The target is ribosomal RNA small subunit methyltransferase G from Clostridia.

Target sequence: MNFKEKIKNITENYGFNLNNSQIELFERYYEDLIETNKIHNLTTITEENDVIFKHFLDSILPVKLFKDNLKIIDIGCGAGFPSIPLKIINNTLNITAIDSVNKKIDFVSTEIKKLGISSGFDAIHTRIEDLAKNSTYREQFDYVISRALAKIRTNIEYSAPFLKQNGLIICYKGNNYLEELSESENALKGLNCKVIDIKEYYISEIDAKRYIIIIKKIGKTPNKYPRSGNKPRLSPL

Starting nanobody, numbered sequentially along the chain: EVQLVESGGGVVQPGGSLRLSCVASRITVSKNAMAWYRQTPGNQRDWLATILPRGGTLYADSVKGRFTVSRDNAKNTVYLQMNSLRPEDTALYYCRDLNNEYWGQGTLVTVSS

In silico complex, binder last:
């Protein structure tokens, strides 16, 4: 079974109906990811089935949450997850993907052009703390998305400054999400955020549970956040 | 084995109230995160509310202000007080021990005029 047949069949089992153009984009993205990864360490996940499940499917599971034309920032985007798969599925999304690792942003910047999805998609080499203080980006987004960034308490501090009032933080989490939630009460209160939904997904082929934690910004983010000097990671709220 | 037994479901008119109970055995509800979910036919189970070991509570936006999760440690029981019920609240309601990943059997709530 070739890549196109695999991804089509796998995603159908999860309720997706990918068209041929979308399938071709995923195949090209896979090929480019694996080729570039030979030179740069973009991801440790390189086996074809693992990439399909752990990167592509994992990224798009919550796509129903993403209405058309949303303005989204992906903080800590890595090699483009979840933002590139989301853009492939919903090309109307307006995405800013940021990462502090230049080689990852170089890959993402080049890849979105190769795939023909660069309209409404920017990739920026920056620290989160720096961009969150820039008035062009602060409080401008409908959603902040992240995968494998930080524990929820730290993620809230990095995310809330980017959101419009009533905007959403969409956290891709694994099995430790409950412990992370139990630690997040101070961050939720201090950043004027509340948990409003928890979506649970099961990827049976890899026996993996995935959680999407949806956190709403319900008040103004104080100007002191995010704290400088890596404090959100080193001394979380 | 952990056992969670829900009760208190039934038929109620719109605007009415019900109190669901979840009696636990072989766990202590005050030491675990306990949650309520609901499921309509053909859909995933939706998270509604969680009560954490230290007493903190979390609510889905769809039920905030109408539903209250609580517990009685002496009875080893978790409750869901449901007020201002709407037809869209019709579902099978489940209690879940989040730490040990156990589910109850469910109790049916029907809201209809």
């Amino acid at each position: 079974m070739n890549f196109k047949e695999k991804i089509k069949n796998i995603t159908e089992n999860y309720g997706f109906n990918l068209n041929n153009s979308q399938i071709e984009l995923f195949e090209r993205y896979y090929e480019d990811l694996i080729e570039t990864n030979k030179i740069h360490n973009l991801t440790t996940i390189t086996e074809e089935n693992d990439v399909i499940f752990k990167h592509f499917l994992d990224s798009i599971l919550p796509v129903k949450l993403f209405k058309d034309n949303l303005k989204i920032i992906d903080i800590g985007c890595g090699a483009g997850f979840p933002s590139i798969p989301l853009k492939i599925i919903n090309n109307t999304l307006n995405i800013t993907a940021i990462d502090s690792v230049n080689k990852k942003i170089d890959f993402v910047s080049t890849e979105i052009k190769k795939l023909g999805i660069s309209s409404g998609f920017d990739a920026i080499h920056t620290r989160i703390e720096d961009l969150a203080k820039n008035s062009t980006y602060r409080e401008q987004f409908d959603y902040v998305i992240s995968r494998a960034l930080a524990k929820i308490r730290t993620n809230i501090e990095y995310s809330a400054p980017f959101l419009k009032q009533n905007g959403l933080i969409i956290c891709y989490k694994g099995n430790n999400y409950l412990e992370e939630l139990s630690e997040s009460e101070n961050a939720l209160k201090g950043l004027n955020c509340k948990v409003i939904d928890i979506k649970e997904y099961y990827i049976s082929e890899i026996d993996a549970k995935r959680y999407i934690i949806i956190i709403k910004k319900i008040g103004k983010t104080p100007n002191k956040y995010p704290r400088s000097g890596n404090k959100p990671r080193l001394s979380p709220l | 084995e952990v056992q969670l037994v829900e009760s208190g479901g039934g038929v109620v008119q719109p605007g009415g109230s019900l109190r669901l109970s979840c009696v636990a055995s072989r766990i202590t509800v005050s030491k675990n995160a306990m949650a309520w979910y609901r499921q309509t036919p053909g859909n995933q189970r939706d998270w509604l509310a969680t009560i954490l070991p230290r007493g903190g509570t979390l609510y889905a936006d769809s039920v905030k202000g109408r539903f209250t999760v609580s517990r009685d440690n002496a009875k080893n029981t978790v409750y869901l007080q449901m007020n201002s019920l709407r037809p869209e609240d019709t579902a099978l309601y489940y209690c879940r021990d989040l730490n040990n990943e156990y589910w109850g059997q469910g109790t049916l709530v029907t809201v209809s005029s």

Nothing was tested at the bench, so all structures and all effects on binding are computed predictions.

The first variant combined L52->Q in the binder's CDR2 with E101->V in CDR3. L52 had grazed the target's E185, and E101 had formed a salt bridge with the target's K209. The modelled interface deteriorated sharply, and the starting design remained the parent sequence. The variant could not be placed reliably on the target. Valine cannot pair with a lysine's charge, and glutamine makes a hydrophobic position polar, so either swap may have contributed.

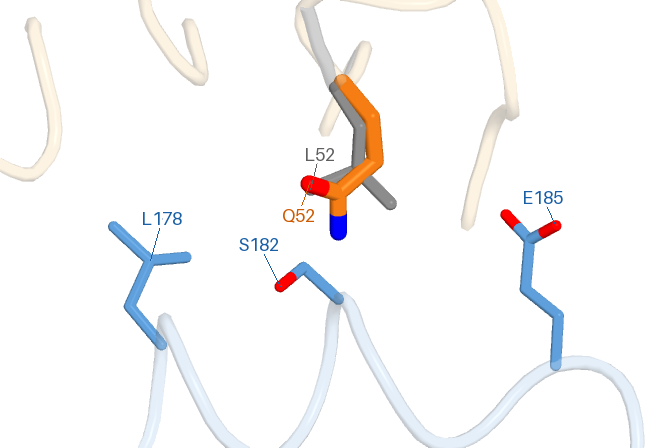
L52->Q laid onto the parent's pose near target L178, S182 and E185, with the old side chain gray, the new one orange and target residues blue. In every panel, a dashed line is a polar contact in that particular model; the description keeps to bonds found in a majority of the models.

Next came G56->A and L58->E, both in CDR2. These positions had made light contact with a target helix, G56 at E185 and L58 at L181. The pair was predicted to weaken binding greatly and was dropped. No dependable binding geometry emerged. A plausible cause is that glutamate brought a negative charge close to a hydrophobic leucine and the acidic E185, although the alanine cannot be cleared.

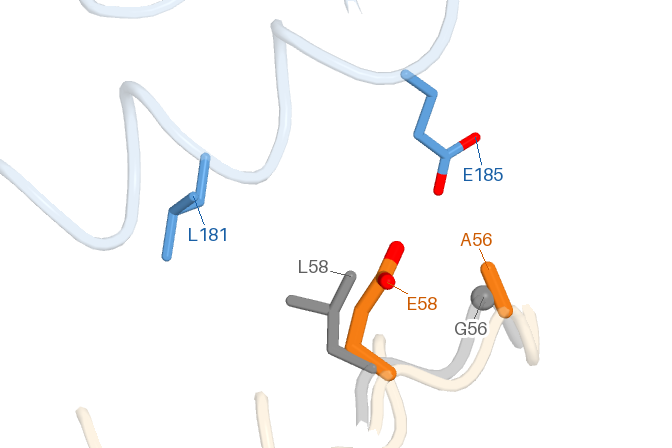
L58->E and G56->A laid onto the parent's pose, with target L181 and E185.

Another variant paired T57->L in CDR2 with N99->T in CDR3. T57 had no persistent contact with the target, while N99 only brushed the target's L178. The modelled interface improved, and this variant became the parent sequence. L57 still made no lasting contact, and T99 touched L178 just as lightly, so the contacts do not explain the gain.

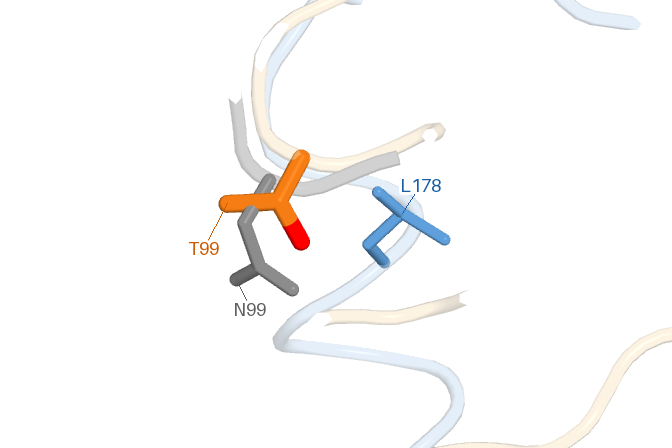
N99->T beside target L178.

G56->S in CDR2 was then tried with L98->M in CDR3. In this parent G56 had no regular partner, and L98 rested against the target's L178. Together the swaps were predicted to strengthen binding, and both were carried forward. S56 formed a hydrogen bond with the target's E185, and M98 lay against both Y177 and L178. The binder's framework residue Y37 also gained a hydrogen bond to the target's E200. A small hydroxyl suits an exposed carboxylate, and a long, flexible methionine can spread across neighbouring hydrophobic side chains. Both probably helped, though their shares cannot be separated.

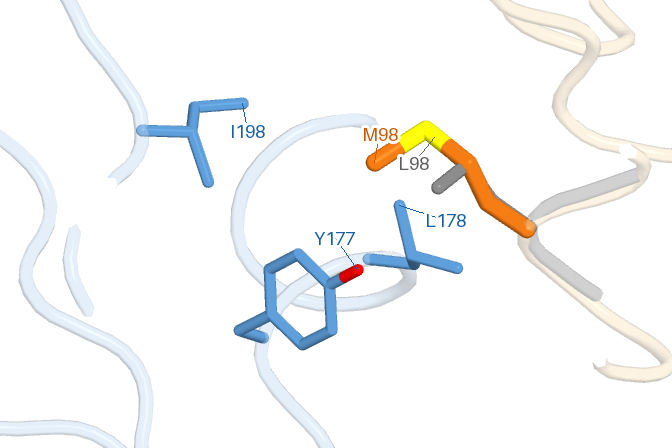
L98->M with target Y177, L178 and I198.

The following variant carried A33->L in CDR1 and S56->Y in CDR2. A33 had sat against the target's L178, and S56 had supplied the hydrogen bond to E185. The modelled interface deteriorated badly, leaving the parent sequence in place. L33 only skimmed L178 and S182, while Y56 leaned on the target's E185, L188 and K189 without keeping the hydrogen bond. Reaching more residues apparently did not make up for losing a well-placed polar contact, and the branched leucine may have fitted the helix poorly.

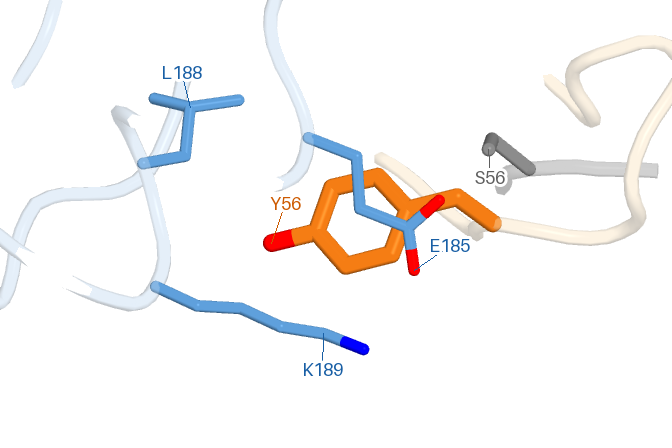
S56->Y with target E185, L188 and K189.

A33->F was combined with R54->S in CDR2. The alanine's contact had been confined to the target's L178, and R54 had no consistent partner. Predicted binding strengthened, making this the new parent sequence. F33 covered both L178 and S182, whereas S54 stayed out of contact. A flat ring lying across the helix is the most visible explanation, although removing the arginine's charge could also have mattered.

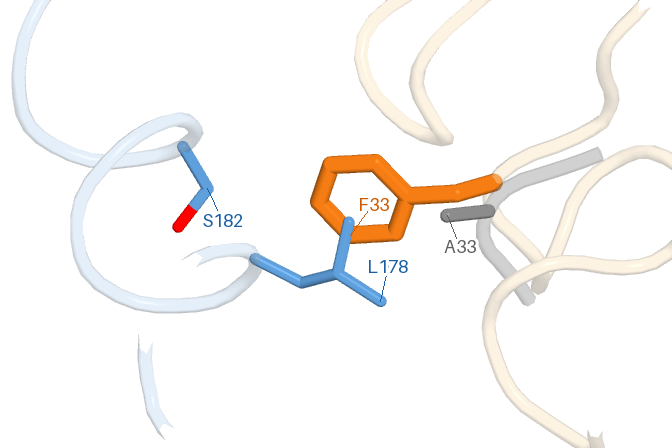
A33->F with target L178 and S182.

The next swaps were F33->N and L52->W. In the parent, F33 lay over the target's L178 and S182, and L52 also pressed against S182. This combination was predicted to weaken binding severely and was discarded. The variant had no trustworthy placement on the target. Asparagine offers little hydrophobic surface to L178, and tryptophan may have been too bulky for the space beside S182.

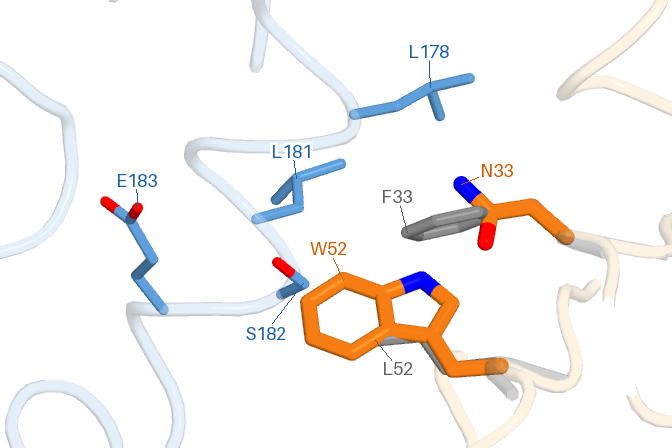
L52->W and F33->N laid onto the parent's pose, with target L178, L181, S182 and E183.

F33->Y, together with R96->K in CDR3, altered the ring over the target's L178 and S182 and the arginine that formed a salt bridge with its E200. The modelled interface deteriorated, so neither swap was kept. Y33 retained the packing and added hydrogen bonds to S182 and the backbone of L178, and K96 preserved the salt bridge. Elsewhere, the binder's Y37 settled against E200, while its E101 hydrogen-bonded to the target's Y211 but also came near the like charge of E200. That repulsion, or the cost of stripping water from the tyrosine hydroxyl, may have outweighed the new bonds.

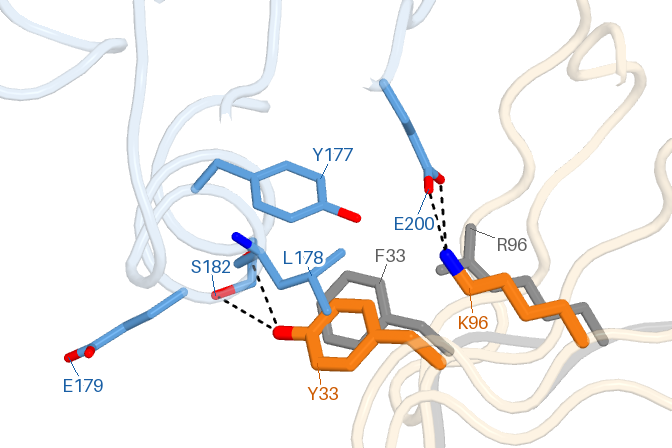
F33->Y and R96->K with target Y177, L178, E179, S182 and E200.

F33->Y appeared again, this time with Y59->W in CDR2. F33 had covered the target's L178 and S182, and Y59 had lightly touched V195 and I196 on a target strand. A large loss of binding was predicted, and the parent sequence stood. Y33 again kept its packing and hydrogen-bonded to S182. W59 merely grazed K194, V195 and I196, and the binder's framework W47 lost contact with I196. The larger ring may have disturbed the fit along the strand, though tyrosine at 33 could share the blame.

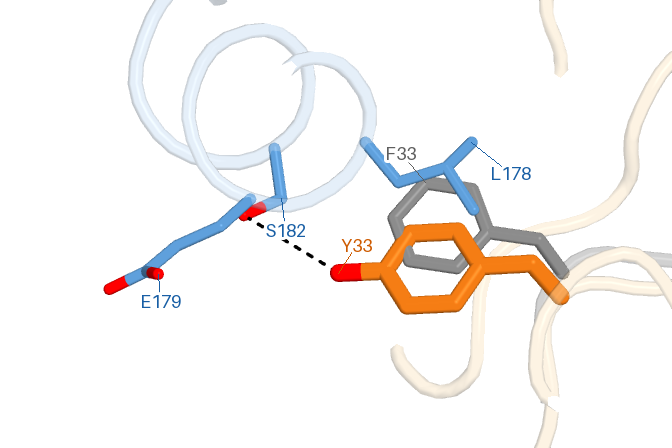
F33->Y with target L178, E179 and S182.

A further variant shortened two side chains through F33->A and E101->G. These had provided the cover over the target's L178 and S182 and the salt bridge to its K209. The swaps were predicted to weaken binding and were set aside. A33 reached only L178, and G101 had no stable contact. Reduced packing and the missing charge pair were both likely costs.

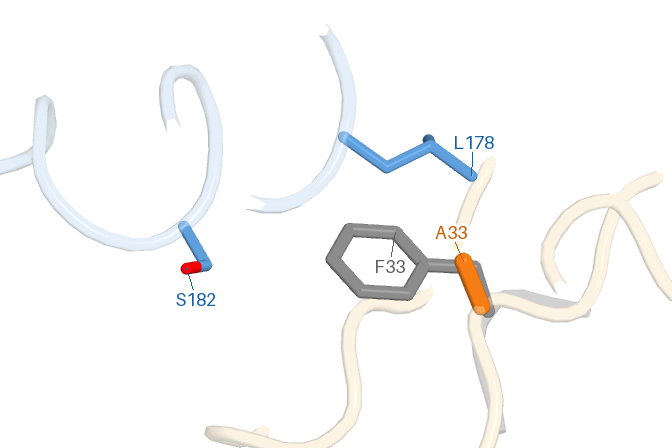
F33->A with target L178 and S182.

F33->H and L52->M changed the residues that met at the target's S182, of which F33 had also contacted L178. The modelled interface was about as good as before, and the parent sequence was retained. H33 kept only the L178 contact, M52 extended over L181 as well as S182, and the binder's W47 lost its contact with the target's I196. The methionine's wider reach may have offset the smaller, more polar ring, or each swap may simply have been tolerated.

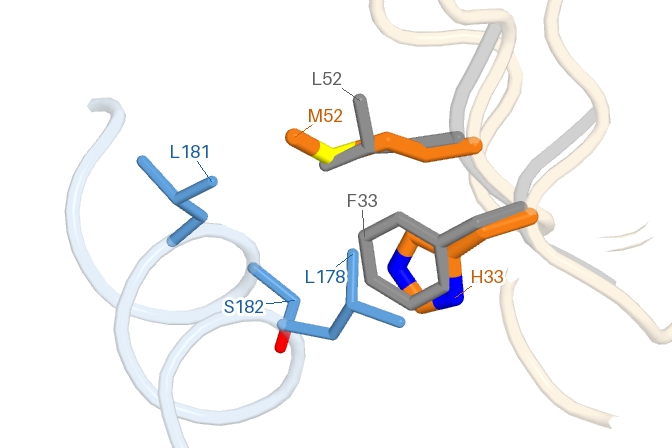
F33->H and L52->M with target L178, L181 and S182.

S56->K was paired with R96->T, replacing the hydrogen-bond donor to the target's E185 and the salt-bridge partner of its E200. The modelled interface deteriorated markedly, and the variant was dropped. K56 lay along E185 and formed a salt bridge with it, but T96 had no lasting contact. The binder's Y37 lost its hydrogen bond to E200 and its L58 lost contact with the target's V195, although E101 gained packing against K209. Leaving E200 without these partners probably cost more than the new charge pair returned.

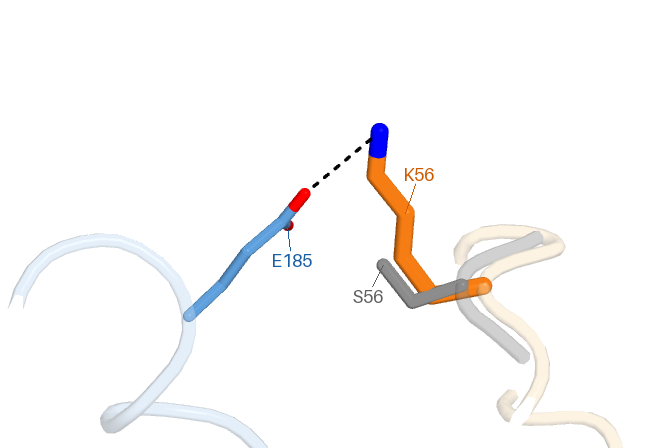
S56->K with target E185.

F33->A was also tested with E101->N, again changing the ring over the target's L178 and S182 and the acidic partner of its K209. Predicted binding weakened, and the parent sequence stayed. A33 contacted L178 alone, N101 only brushed K209, and the binder's W47 slipped away from the target's I196. A neutral amide seems a poor substitute for the carboxylate, but the simultaneous loss of the ring leaves that uncertain.

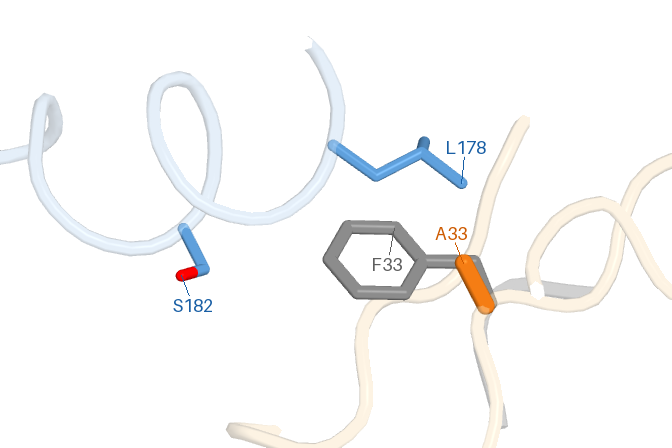
F33->A beside target L178 and S182.

Y59->L and M98->Y were tried together. Y59 had skimmed the target's V195 and I196, and M98 had nestled against its Y177 and L178. Binding was predicted to be much weaker, and the swaps were not adopted. L59 retained only a light touch on V195. Y98 contacted the same residues as methionine had, while the binder's R96 now lay near the like charge of the target's K209. A rigid ring may have shifted CDR3 unfavorably, or the tyrosine at 59 may have supported the binder's own structure; the contacts do not settle it.

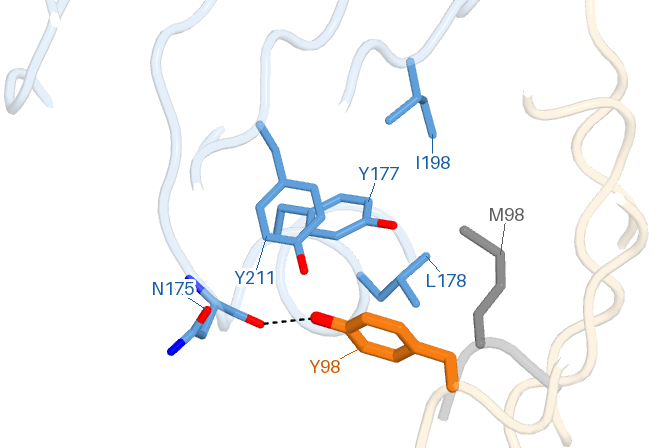
M98->Y with target N175, Y177, L178, I198 and Y211.

The best design overall was the variant that introduced A33->F and R54->S, which also carried T57->L, N99->T, G56->S and L98->M. Its interface was modelled with confidence and was greatly improved over the start.

Final sequence: EVQLVESGGGVVQPGGSLRLSCVASRITVSKNFMAWYRQTPGNQRDWLATILPSGSLLYADSVKGRFTVSRDNAKNTVYLQMNSLRPEDTALYYCRDMTNEYWGQGTLVTVSS

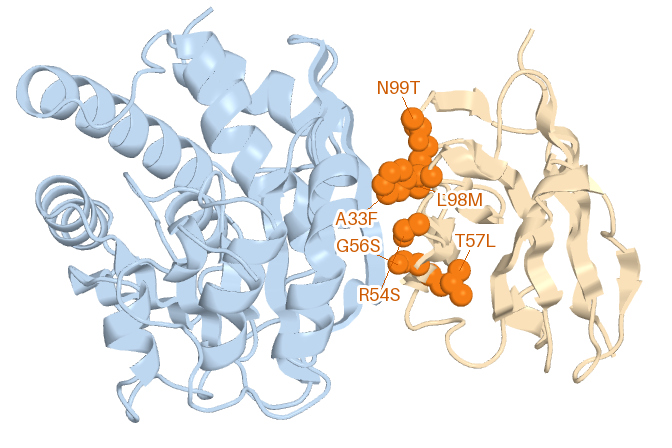
The whole final complex, with the target pale blue, the binder pale orange and the side chains that differ from the start as orange spheres.

The predictions favor a binder that grips both the target's helix and its neighbouring strands. On the helix, they favor a flat, nonpolar ring at binder position 33 over L178 and S182, although histidine was tolerated alongside M52. They also favor leucine or methionine at 52 beside S182, a flexible hydrophobic side chain at 98 against Y177 and L178, and a small hydrogen-bond donor at 56 for E185.

On the strands, the favored design keeps the binder's W47 against the target's I196, D197 and I198, and its L58 against V195. Binder D61 makes a backbone hydrogen bond with I196 and a salt bridge with K216. The target's E200 is met by R96 and Y37, and its K209 by an acidic residue at 101. The binder's K64 remained near the like charge of the target's K194 and was never varied.

Because swaps came in pairs, the cautions apply to combinations. The predictions disfavored variants that removed the charge at 96 or 101, put an acid at 58, replaced Y59, or placed large rings at 52, 56 or 98. Variants with tyrosine at 33 also fell short despite added hydrogen bonds, which suggests that close fit and intact charge pairs matter more here than extra contacts.